# Reading a Binding Surface: L-amino acid N-acyltransferase YncA

The surface covered here lies mostly on helices of the target, with a short stretch of strand at its edge. It mixes nonpolar patches of proline, alanine and leucine with acidic residues and one prominent glutamine. The target is the L-amino acid N-acyltransferase YncA from Amnibacterium, and the binder is a small helical protein of 93 residues.

Structures and outcomes alike are computed: a structure prediction model's view of the interface, not a laboratory assay, decides how each design fares.

Target sequence: MPFELRDAGPEDAPALADIHLRARAAAGDAFPPPAHADEELLPHLLQDVLPVAEVRLLLRDGVPVGYATLEGDLLADLYVAPDEQGSGAGTVLLDDAKARRPEGLRLWVFESNCAARGFYERRGFVVVGGTDGDNDEGAPDLLMRWPGADR

Starting binder sequence: SNEFFDRMLEIFEKAYPKELKKYGVDPREAFKQYYKVHANMPKLEKAMELFSPEEKKAFDEYKKAHKAGDYKKANRAAAIFTALGVKRGLLKN

Here is the predicted structure of the unmutated complex.
Amino acid sequence: MPFELRDAGPEDAPALADIHLRARAAAGDAFPPPAHADEELLPHLLQDVLPVAEVRLLLRDGVPVGYATLEGDLLADLYVAPDEQGSGAGTVLLDDAKARRPEGLRLWVFESNCAARGFYERRGFVVVGGTDGDNDEGAPDLLMRWPGADR
Amino acid sequence: SNEFFDRMLEIFEKAYPKELKKYGVDPREAFKQYYKVHANMPKLEKAMELFSPEEKKAFDEYKKAHKAGDYKKANRAAAIFTALGVKRGLLKN
Repeated sequence: MPFELRDAGPEDAPALADIHLRARAAAGDAFPPPAHADEELLPHLLQDVLPVAEVRLLLRDGVPVGYATLEGDLLADLYVAPDEQGSGAGTVLLDDAKARRPEGLRLWVFESNCAARGFYERRGFVVVGGTDGDNDEGAPDLLMRWPGADR
Repeated sequence: SNEFFDRMLEIFEKAYPKELKKYGVDPREAFKQYYKVHANMPKLEKAMELFSPEEKKAFDEYKKAHKAGDYKKANRAAAIFTALGVKRGLLKN
């Protein structure tokens, strides 16, 4: 079952929002309560993300199934639709991000999100910092780093 | 048609039911314009002289609130702006 990757544009924003909301809902207590209402996400993607970030859309048979957002060396988003979790979609998105940033990546992950932490640890990320909740959600988070392809 | 668009439309309708009801507009048409506002703000600024006075007021509130980081207020102003535009289109037809 081949995946296709391409850059996302404004026309993809509804798919990005839907994937994000469904992935967070399916993860339950791995995420803290959201700091922002669901209706704020689509405007945010259209105004604050898509114009300035690299957003990569993952498709299966022409259907959006996941996406990742790169802001410089920061992997700001990586979300996979619930019915595609465990399919390798997350690995495809992460490998694409590594290929686009061979000198290294950083990301934030909530401390409570054990599945995501394990996913990144198995793929060469290490915890390098964190906060006790100095973020919009007010929940402890970790800074993780992948040191790059030559490392 | 597009199920992702339809799910976002449902979220929009739940968020702004009073605004949609006040102006008596089709929620799908209002959402199409709401989406365009957020996707095309610089282009819409260039077209401001084509807006009604009520639309200009709502759009100015949207810009002011967005610049201030008050995204809840900004998005509500955008919803009002789009509803006014749809209503104006109906009155011209």

In the starting model, binder helix 1 lies along one side of the site. Its F4 packs against target P14, A15, D18 and P64, its R7 forms a salt bridge with target D18, and its M8 covers P14, A17, D18 and L42. Binder helix 3 brings F31, Y34, Y35 and H38 to the region around target L42, P43 and L46. From binder helix 4, Y62 and H66 both hydrogen-bond to target Q47.

Each design below is made from the best design so far and compared with it. Try to answer each question before reading on.

## 1. H to R at position 66

Explain what the mutation H to R at position 66, on binder helix 4, does to the binding of the starting design.

Prediction: It enhances binding, and this becomes the best design so far. The old H66 packs on target Q47 and hydrogen-bonds to it. R66 keeps both contacts and adds a salt bridge with target D48. The likely reason is charge: a positive side chain suits an acidic neighbor.

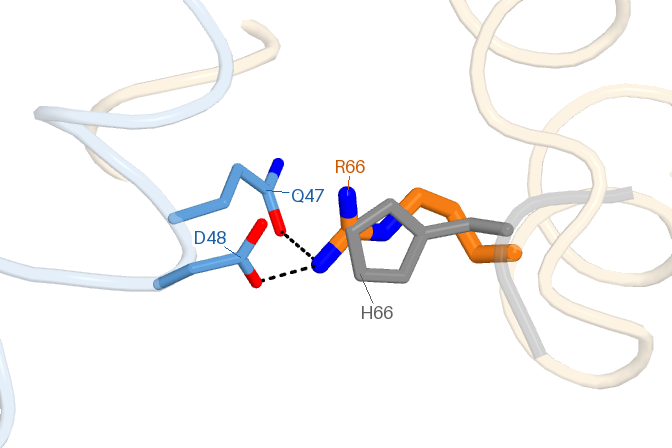
H to R at position 66, with the old side chain in gray, the new one in orange and target residues Q47 and D48 in blue. The close-ups each come from a single predicted structure, whose polar contacts are dashed; the text goes by what most predictions agree on, which may be fewer bonds.

## 2. R to N at position 66

When comparing with the best design so far, has R to N at position 66 improved binding to the target?

Prediction: No, binding declines, so R66 stays. N66 still hydrogen-bonds to target Q47, and binder H38 gains a hydrogen bond to the same residue. What disappears is the salt bridge with target D48, along with the packing on Q47. Asparagine is shorter and uncharged, which probably explains the loss.

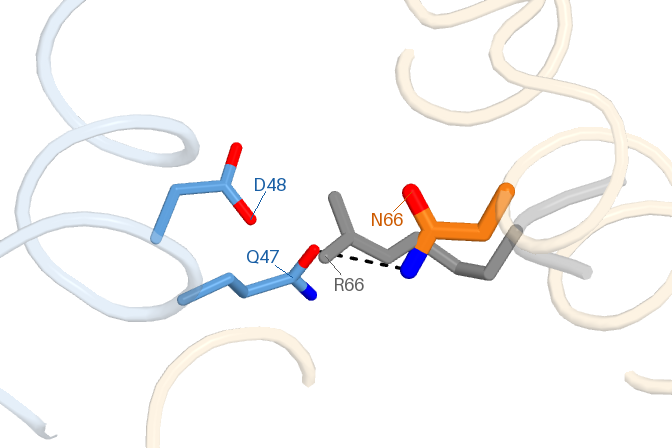
R to N at position 66, shown with target residues Q47 and D48.

## 3. H to L at position 38

Would H to L at position 38, on binder helix 3, disrupt binding to the target?

Prediction: No, it enhances binding, and L38 is carried forward. H38 packs on target P43, L46 and Q47. L38 keeps P43 and L46, while its backbone hydrogen-bonds to Q47. Elsewhere, binder Y34 loses its packing on P43 and R66 its packing on Q47. Leucine's nonpolar side chain may suit P43 and L46, but with contacts both gained and lost, the cause remains uncertain.

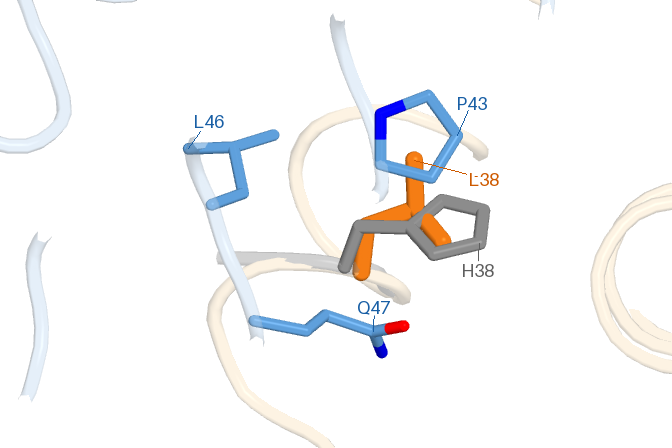
H to L at position 38, shown with target residues P43, L46 and Q47.

## 4. F to H at position 4

Would you please tell me where the F to H variant at position 4, on binder helix 1, stands relative to the best design so far?

Prediction: Level with it in binding, so F4 is kept. F4 packs on target P14, A15, D18 and P64. H4 holds the first three, gives up P64 and gains a hydrogen bond to D18. The new polar contact may offset the lost nonpolar one.

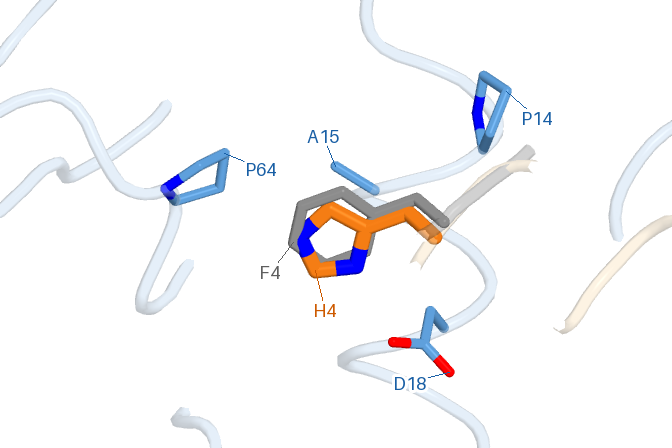
F to H at position 4, shown with target residues P14, A15, D18 and P64.

## 5. A to K at 15, Y to K at 35 and L to F at 38

Explain what this triple mutation does to binding: A to K at position 15 on binder helix 1, with Y to K at 35 and L to F at 38 on helix 3.

Prediction: It impairs binding severely, and the best design so far stands. Before the change, A15 packs on target E39, Y35 packs on P14 and L46 while its side chain hydrogen-bonds to the backbone of P10, and L38 covers P43 and L46. The model places none of the three new side chains reliably, so their contacts cannot be read. Putting a charged lysine where Y35 met nonpolar residues is a plausible problem, but the mutations came together and no single one can be blamed.

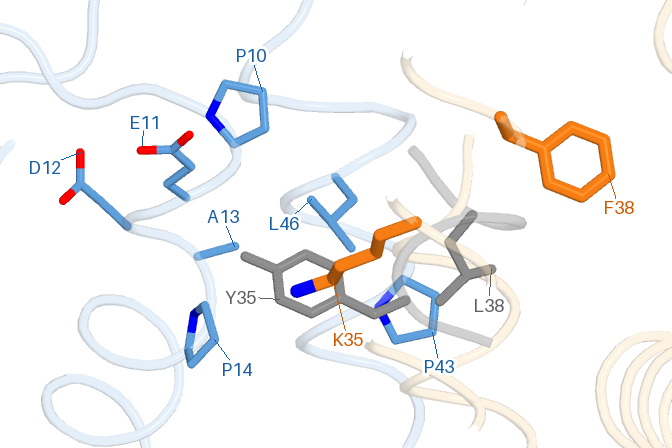
Y to K at position 35 and L to F at position 38, laid onto the earlier design's pose, with target residues P10, E11, D12, A13, P14, P43 and L46.

## 6. Y to E at position 62

When comparing with the best design so far, has Y to E at position 62, on binder helix 4, improved binding?

Prediction: No, binding drops sharply, and Y62 is retained. Y62 hydrogen-bonds to target Q47, whereas E62 makes only marginal contact with it. Binder R66 also trades its hydrogen bond to Q47 for packing. Losing the hydrogen bond from position 62 is the likeliest cause.

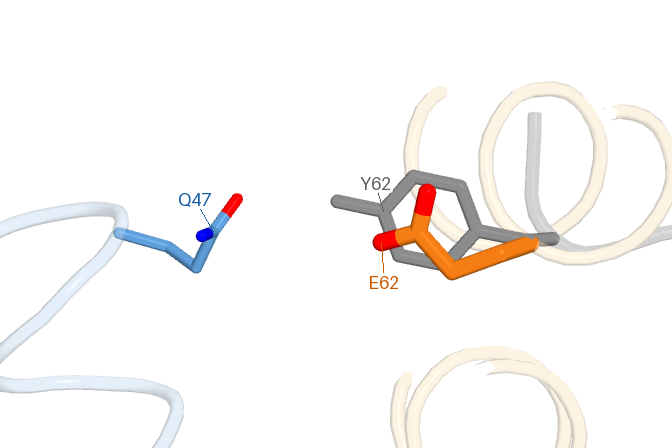
Y to E at position 62, shown with target residue Q47.

## 7. Y to I at 35, P to A at 42 and L to F at 90

Would Y to I at position 35 and P to A at 42, both on binder helix 3, together with L to F at 90 in a loop, disrupt binding?

Prediction: No, the set enhances binding, and all three mutations are carried forward. Y35 gives up its hydrogen bond to the backbone of target P10 and its packing on P14; I35 instead packs on L42 and L46. Positions 42 and 90 have no steady target contact before or after. On helix 1, F4 gains V63, while M8 swaps L42 for L21. Nonpolar isoleucine fits beside two leucines, although the shared gain cannot be assigned to it alone.

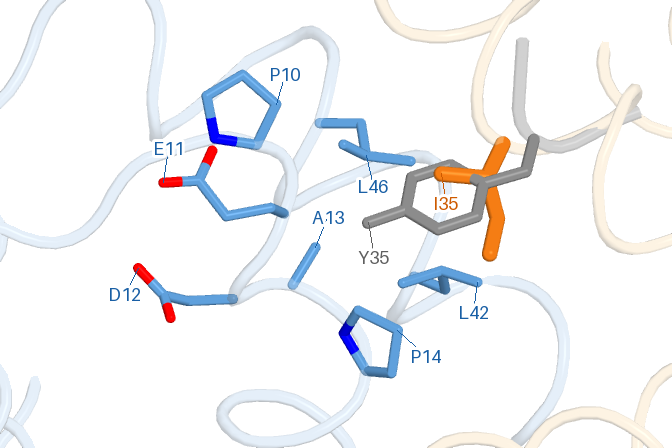
Y to I at position 35, shown with target residues P10, E11, D12, A13, P14, L42 and L46.

## 8. Y to H at position 62

Would you please tell me where the Y to H variant at position 62 stands relative to the best design so far?

Prediction: On the same footing in binding, so Y62 remains. Like Y62, H62 hydrogen-bonds to target Q47. Nearby, R66 gains packing on Q47 and L38 loses its backbone hydrogen bond to it. Keeping a polar partner for Q47 at position 62 probably matters more than having a tyrosine there.

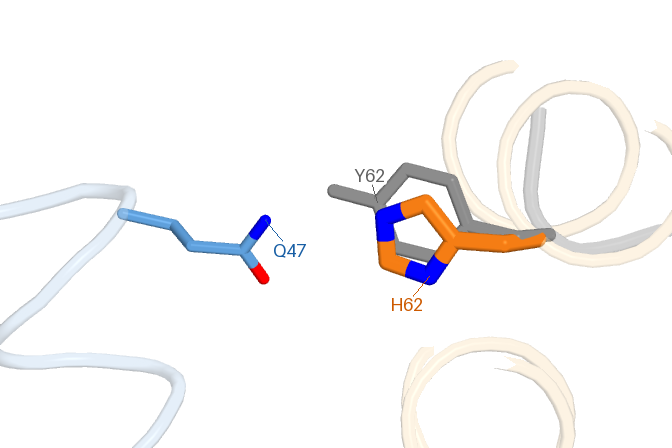
Y to H at position 62, shown with target residue Q47.

## 9. L to H at position 38

Explain what L to H at position 38 does to the binding of the best design so far.

Prediction: It leaves binding essentially unchanged, and L38 is kept. Both side chains pack on target P43, L46 and Q47, and the backbone at 38 hydrogen-bonds to Q47 in either case. Only R66's hydrogen bond to Q47 goes missing. The matching contacts fit the level result, and suggest that leucine's earlier advantage depended on its surroundings.

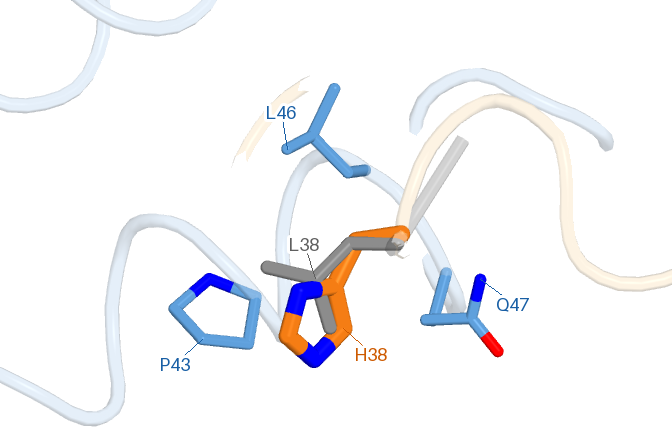
L to H at position 38, shown with target residues P43, L46 and Q47.

## 10. F to I at 4, M to L at 8 and L to I at 38

When comparing with the best design so far, have F to I at position 4, M to L at 8 and L to I at 38 together improved binding?

Prediction: No, binding is on a par, and the earlier residues stay. I4 keeps target P14, A15 and D18 but loses V63 and P64. L8 keeps P14 and A17 but loses D18 and L21. I38 matches L38's contacts. All three swaps preserve nonpolar character, which may be why the set is tolerated.

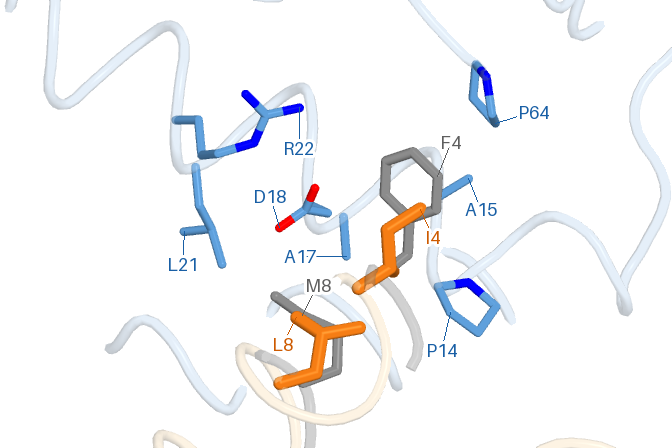
F to I at position 4 and M to L at position 8, shown with target residues P14, A15, A17, D18, L21, R22 and P64.

## 11. Y to F at position 71

Would Y to F at position 71, on binder helix 5, disrupt binding to the target?

Prediction: No, binding looks undisturbed, and Y71 is kept. Y71 has no steady target contact, and F71 merely grazes target E40. With so little contact on either side of the change, there is little to gain or lose.

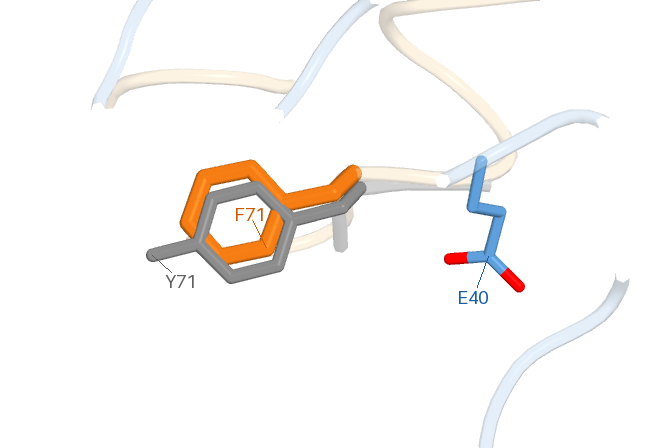
Y to F at position 71, shown with target residue E40.

## 12. I to V at position 11

Would you please tell me where the I to V variant at position 11, on binder helix 1, stands relative to the best design so far?

Prediction: Neither ahead nor behind in binding, so I11 remains. Both side chains pack on target D38 and E39. Valine is slightly smaller but equally nonpolar, which probably explains the tie.

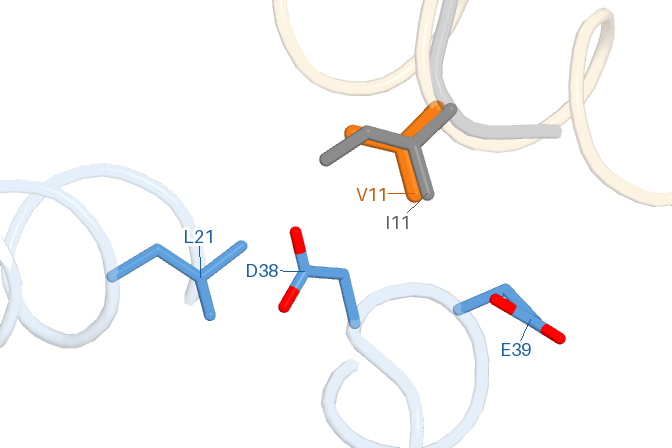
I to V at position 11, shown with target residues L21, D38 and E39.

## 13. A to K at 15, L to F at 38 and A to G at 39

Explain what A to K at position 15 on binder helix 1, with L to F at 38 and A to G at 39 on helix 3, does to binding.

Prediction: It impairs binding badly, and the set is dropped. K15 packs on target E39 as A15 did and even adds a salt bridge. F38, however, only brushes L46 and Q47, losing L38's packing on P43 and its backbone hydrogen bond to Q47. Position 39 has slight contact throughout. Phenylalanine's bulk may fit poorly at 38, but the combination does not isolate it.

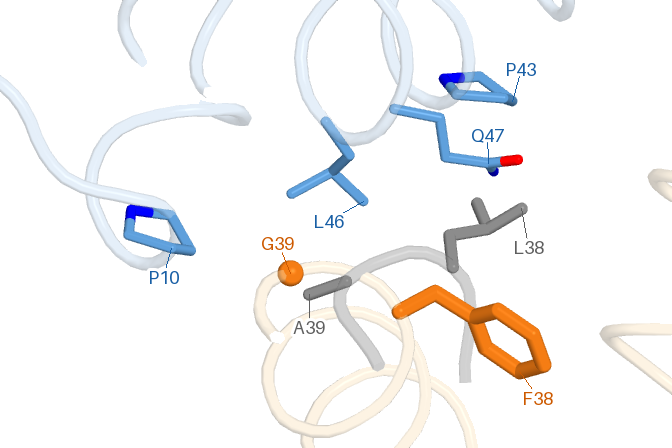
L to F at position 38 and A to G at position 39, shown with target residues P10, P43, L46 and Q47.

## 14. K to R at position 72

When comparing with the best design so far, has K to R at position 72, on binder helix 5, improved binding?

Prediction: No, the two are level, and K72 stays. Each side chain touches target E40 only lightly. The positive charge is the same before and after, which fits the unchanged result.

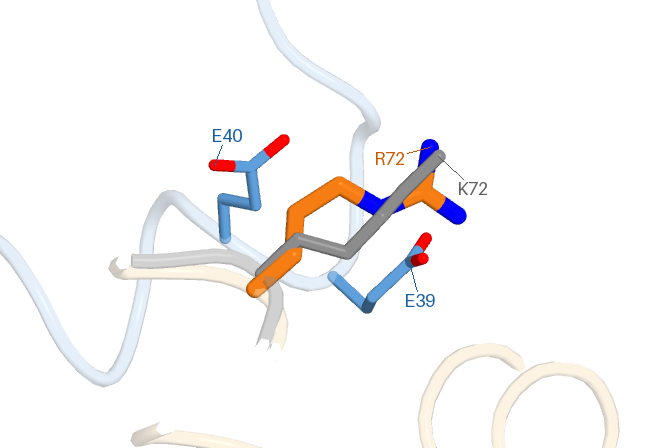
K to R at position 72, shown with target residues E39 and E40.

## 15. Y to E at position 71

Would Y to E at position 71 disrupt binding to the target?

Prediction: No, binding holds steady, though Y71 is kept. E71 sits near target D48, which carries the same negative charge. Nearby, L38 and R66 lose their hydrogen bonds to Q47, while R66 gains packing on it. These contacts do not explain why the result stays level.

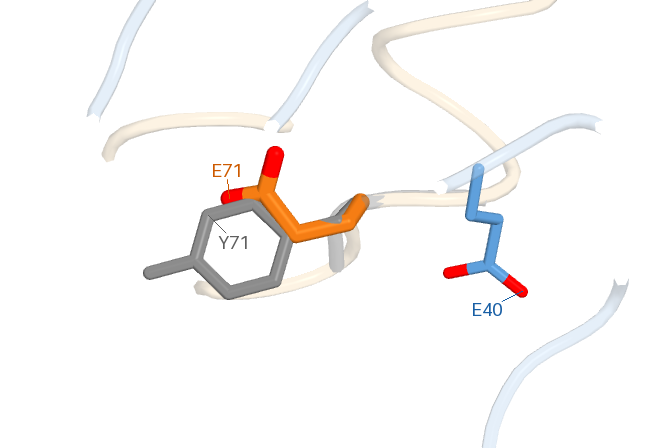
Y to E at position 71, shown with target residue E40.

## 16. Y to L at position 71

Would you please tell me where the Y to L variant at position 71 stands relative to the best design so far?

Prediction: Level in binding, and Y71 stays in place. L71 makes only slight contact with target E40, where Y71 had no steady contact. The position seems too peripheral for this swap to matter.

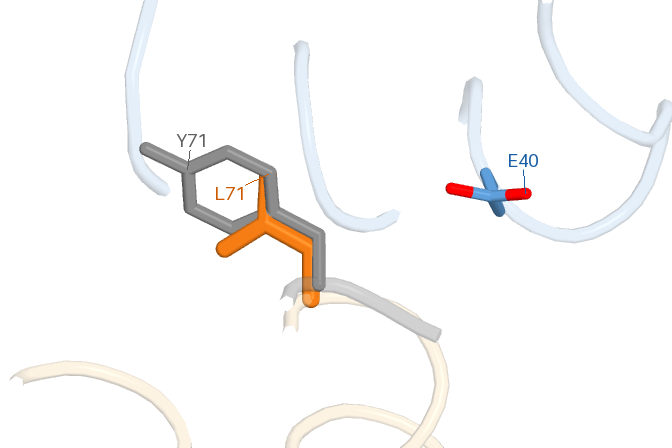
Y to L at position 71, shown with target residue E40.

## 17. I to W at 35, M to R at 41 and Y to P at 62

Explain what I to W at position 35 and M to R at 41, on binder helix 3, do to binding when joined by Y to P at 62 on helix 4.

Prediction: They impair it heavily, and the best design so far is unchanged. The binder's pose shifts. W35 leaves target L42 and L46 for E11 and P14, R41 loses M41's slight contact with Q47, and P62 loses Y62's hydrogen bond to Q47. Proline cannot make that side-chain hydrogen bond, a likely contributor, but the three effects cannot be separated.

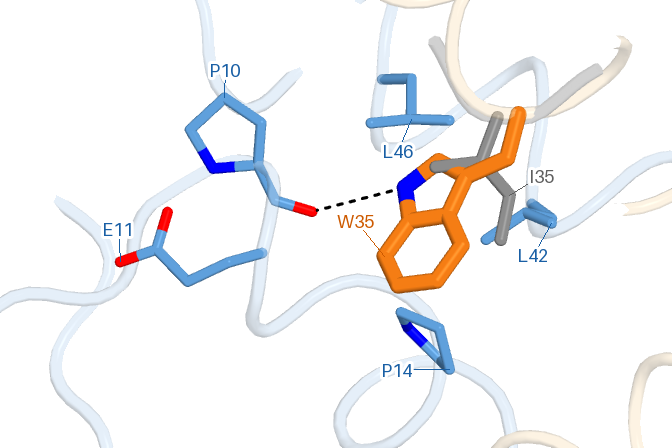
I to W at position 35, shown with target residues P10, E11, P14, L42 and L46.

## 18. F to I at 5, R to E at 7 and M to F at 8

When comparing with the best design so far, have F to I at position 5, R to E at 7 and M to F at 8, all on binder helix 1, improved binding?

Prediction: No, binding falls steeply, and the set is rejected. R7 forms a salt bridge with target D18; E7 instead places a negative charge beside it. I5 gains packing on P14, while F8 loses P14 but keeps A17, D18 and L21. The charge reversal is a likely cause, though not an isolated one.

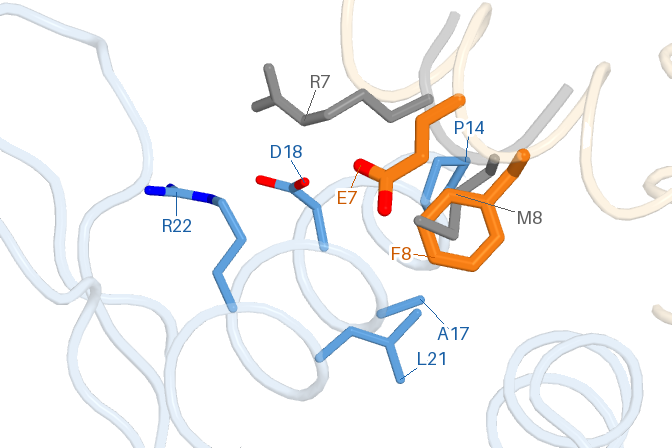
R to E at position 7 and M to F at position 8, shown with target residues P14, A17, D18, L21 and R22.

## The design that leads

The overall best is the design from question 7, which carries R66, L38, I35, A42 and F90. It is predicted to bind far better than the starting design, and its modelled interface is confident.

Final binder sequence: SNEFFDRMLEIFEKAYPKELKKYGVDPREAFKQYIKVLANMAKLEKAMELFSPEEKKAFDEYKKARKAGDYKKANRAAAIFTALGVKRGFLKN

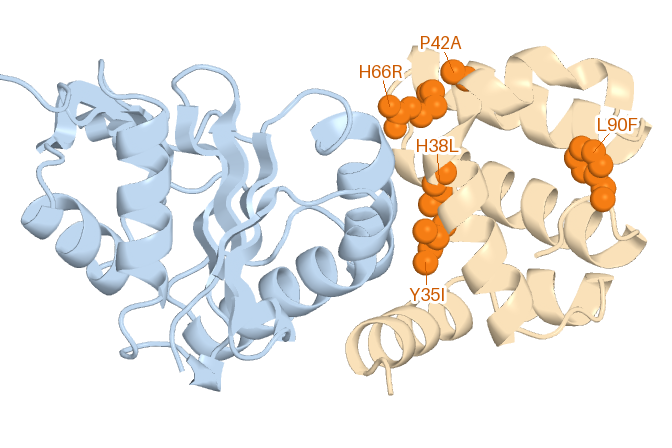
The whole final complex, with the target in pale blue, the binder in pale orange and the side chains that differ from the start as orange spheres.

## What this target wants from a binder

The predictions favor a positive side chain at binder position 66, where arginine pairs with target D48; histidine and asparagine both fare worse. They also favor a side chain at 62 that can hydrogen-bond to Q47. Tyrosine and histidine serve equally, while glutamate loses that bond and fares far worse.

Facing target L42, P43 and L46, helix 3 does well with nonpolar isoleucine at 35 and leucine at 38, though the evidence for I35 comes from a combined change. Histidine at 38 trails leucine in one setting and matches it in another. Lysine or tryptophan at 35 and phenylalanine at 38 appear only in combinations that fail badly, so they are best treated with caution.

On helix 1, position 4 tolerates histidine, and isoleucine at 4 and leucine at 8 are accepted together. Keeping arginine at 7 opposite target D18 is sensible, since the one set that reverses its charge does poorly. Lysine at 15 is also doubtful: even with a salt bridge to E39, it appears only in failing sets. Positions 11, 71 and 72 accept the swaps tried without a clear change, so they offer room for variation rather than obvious routes to stronger predicted binding.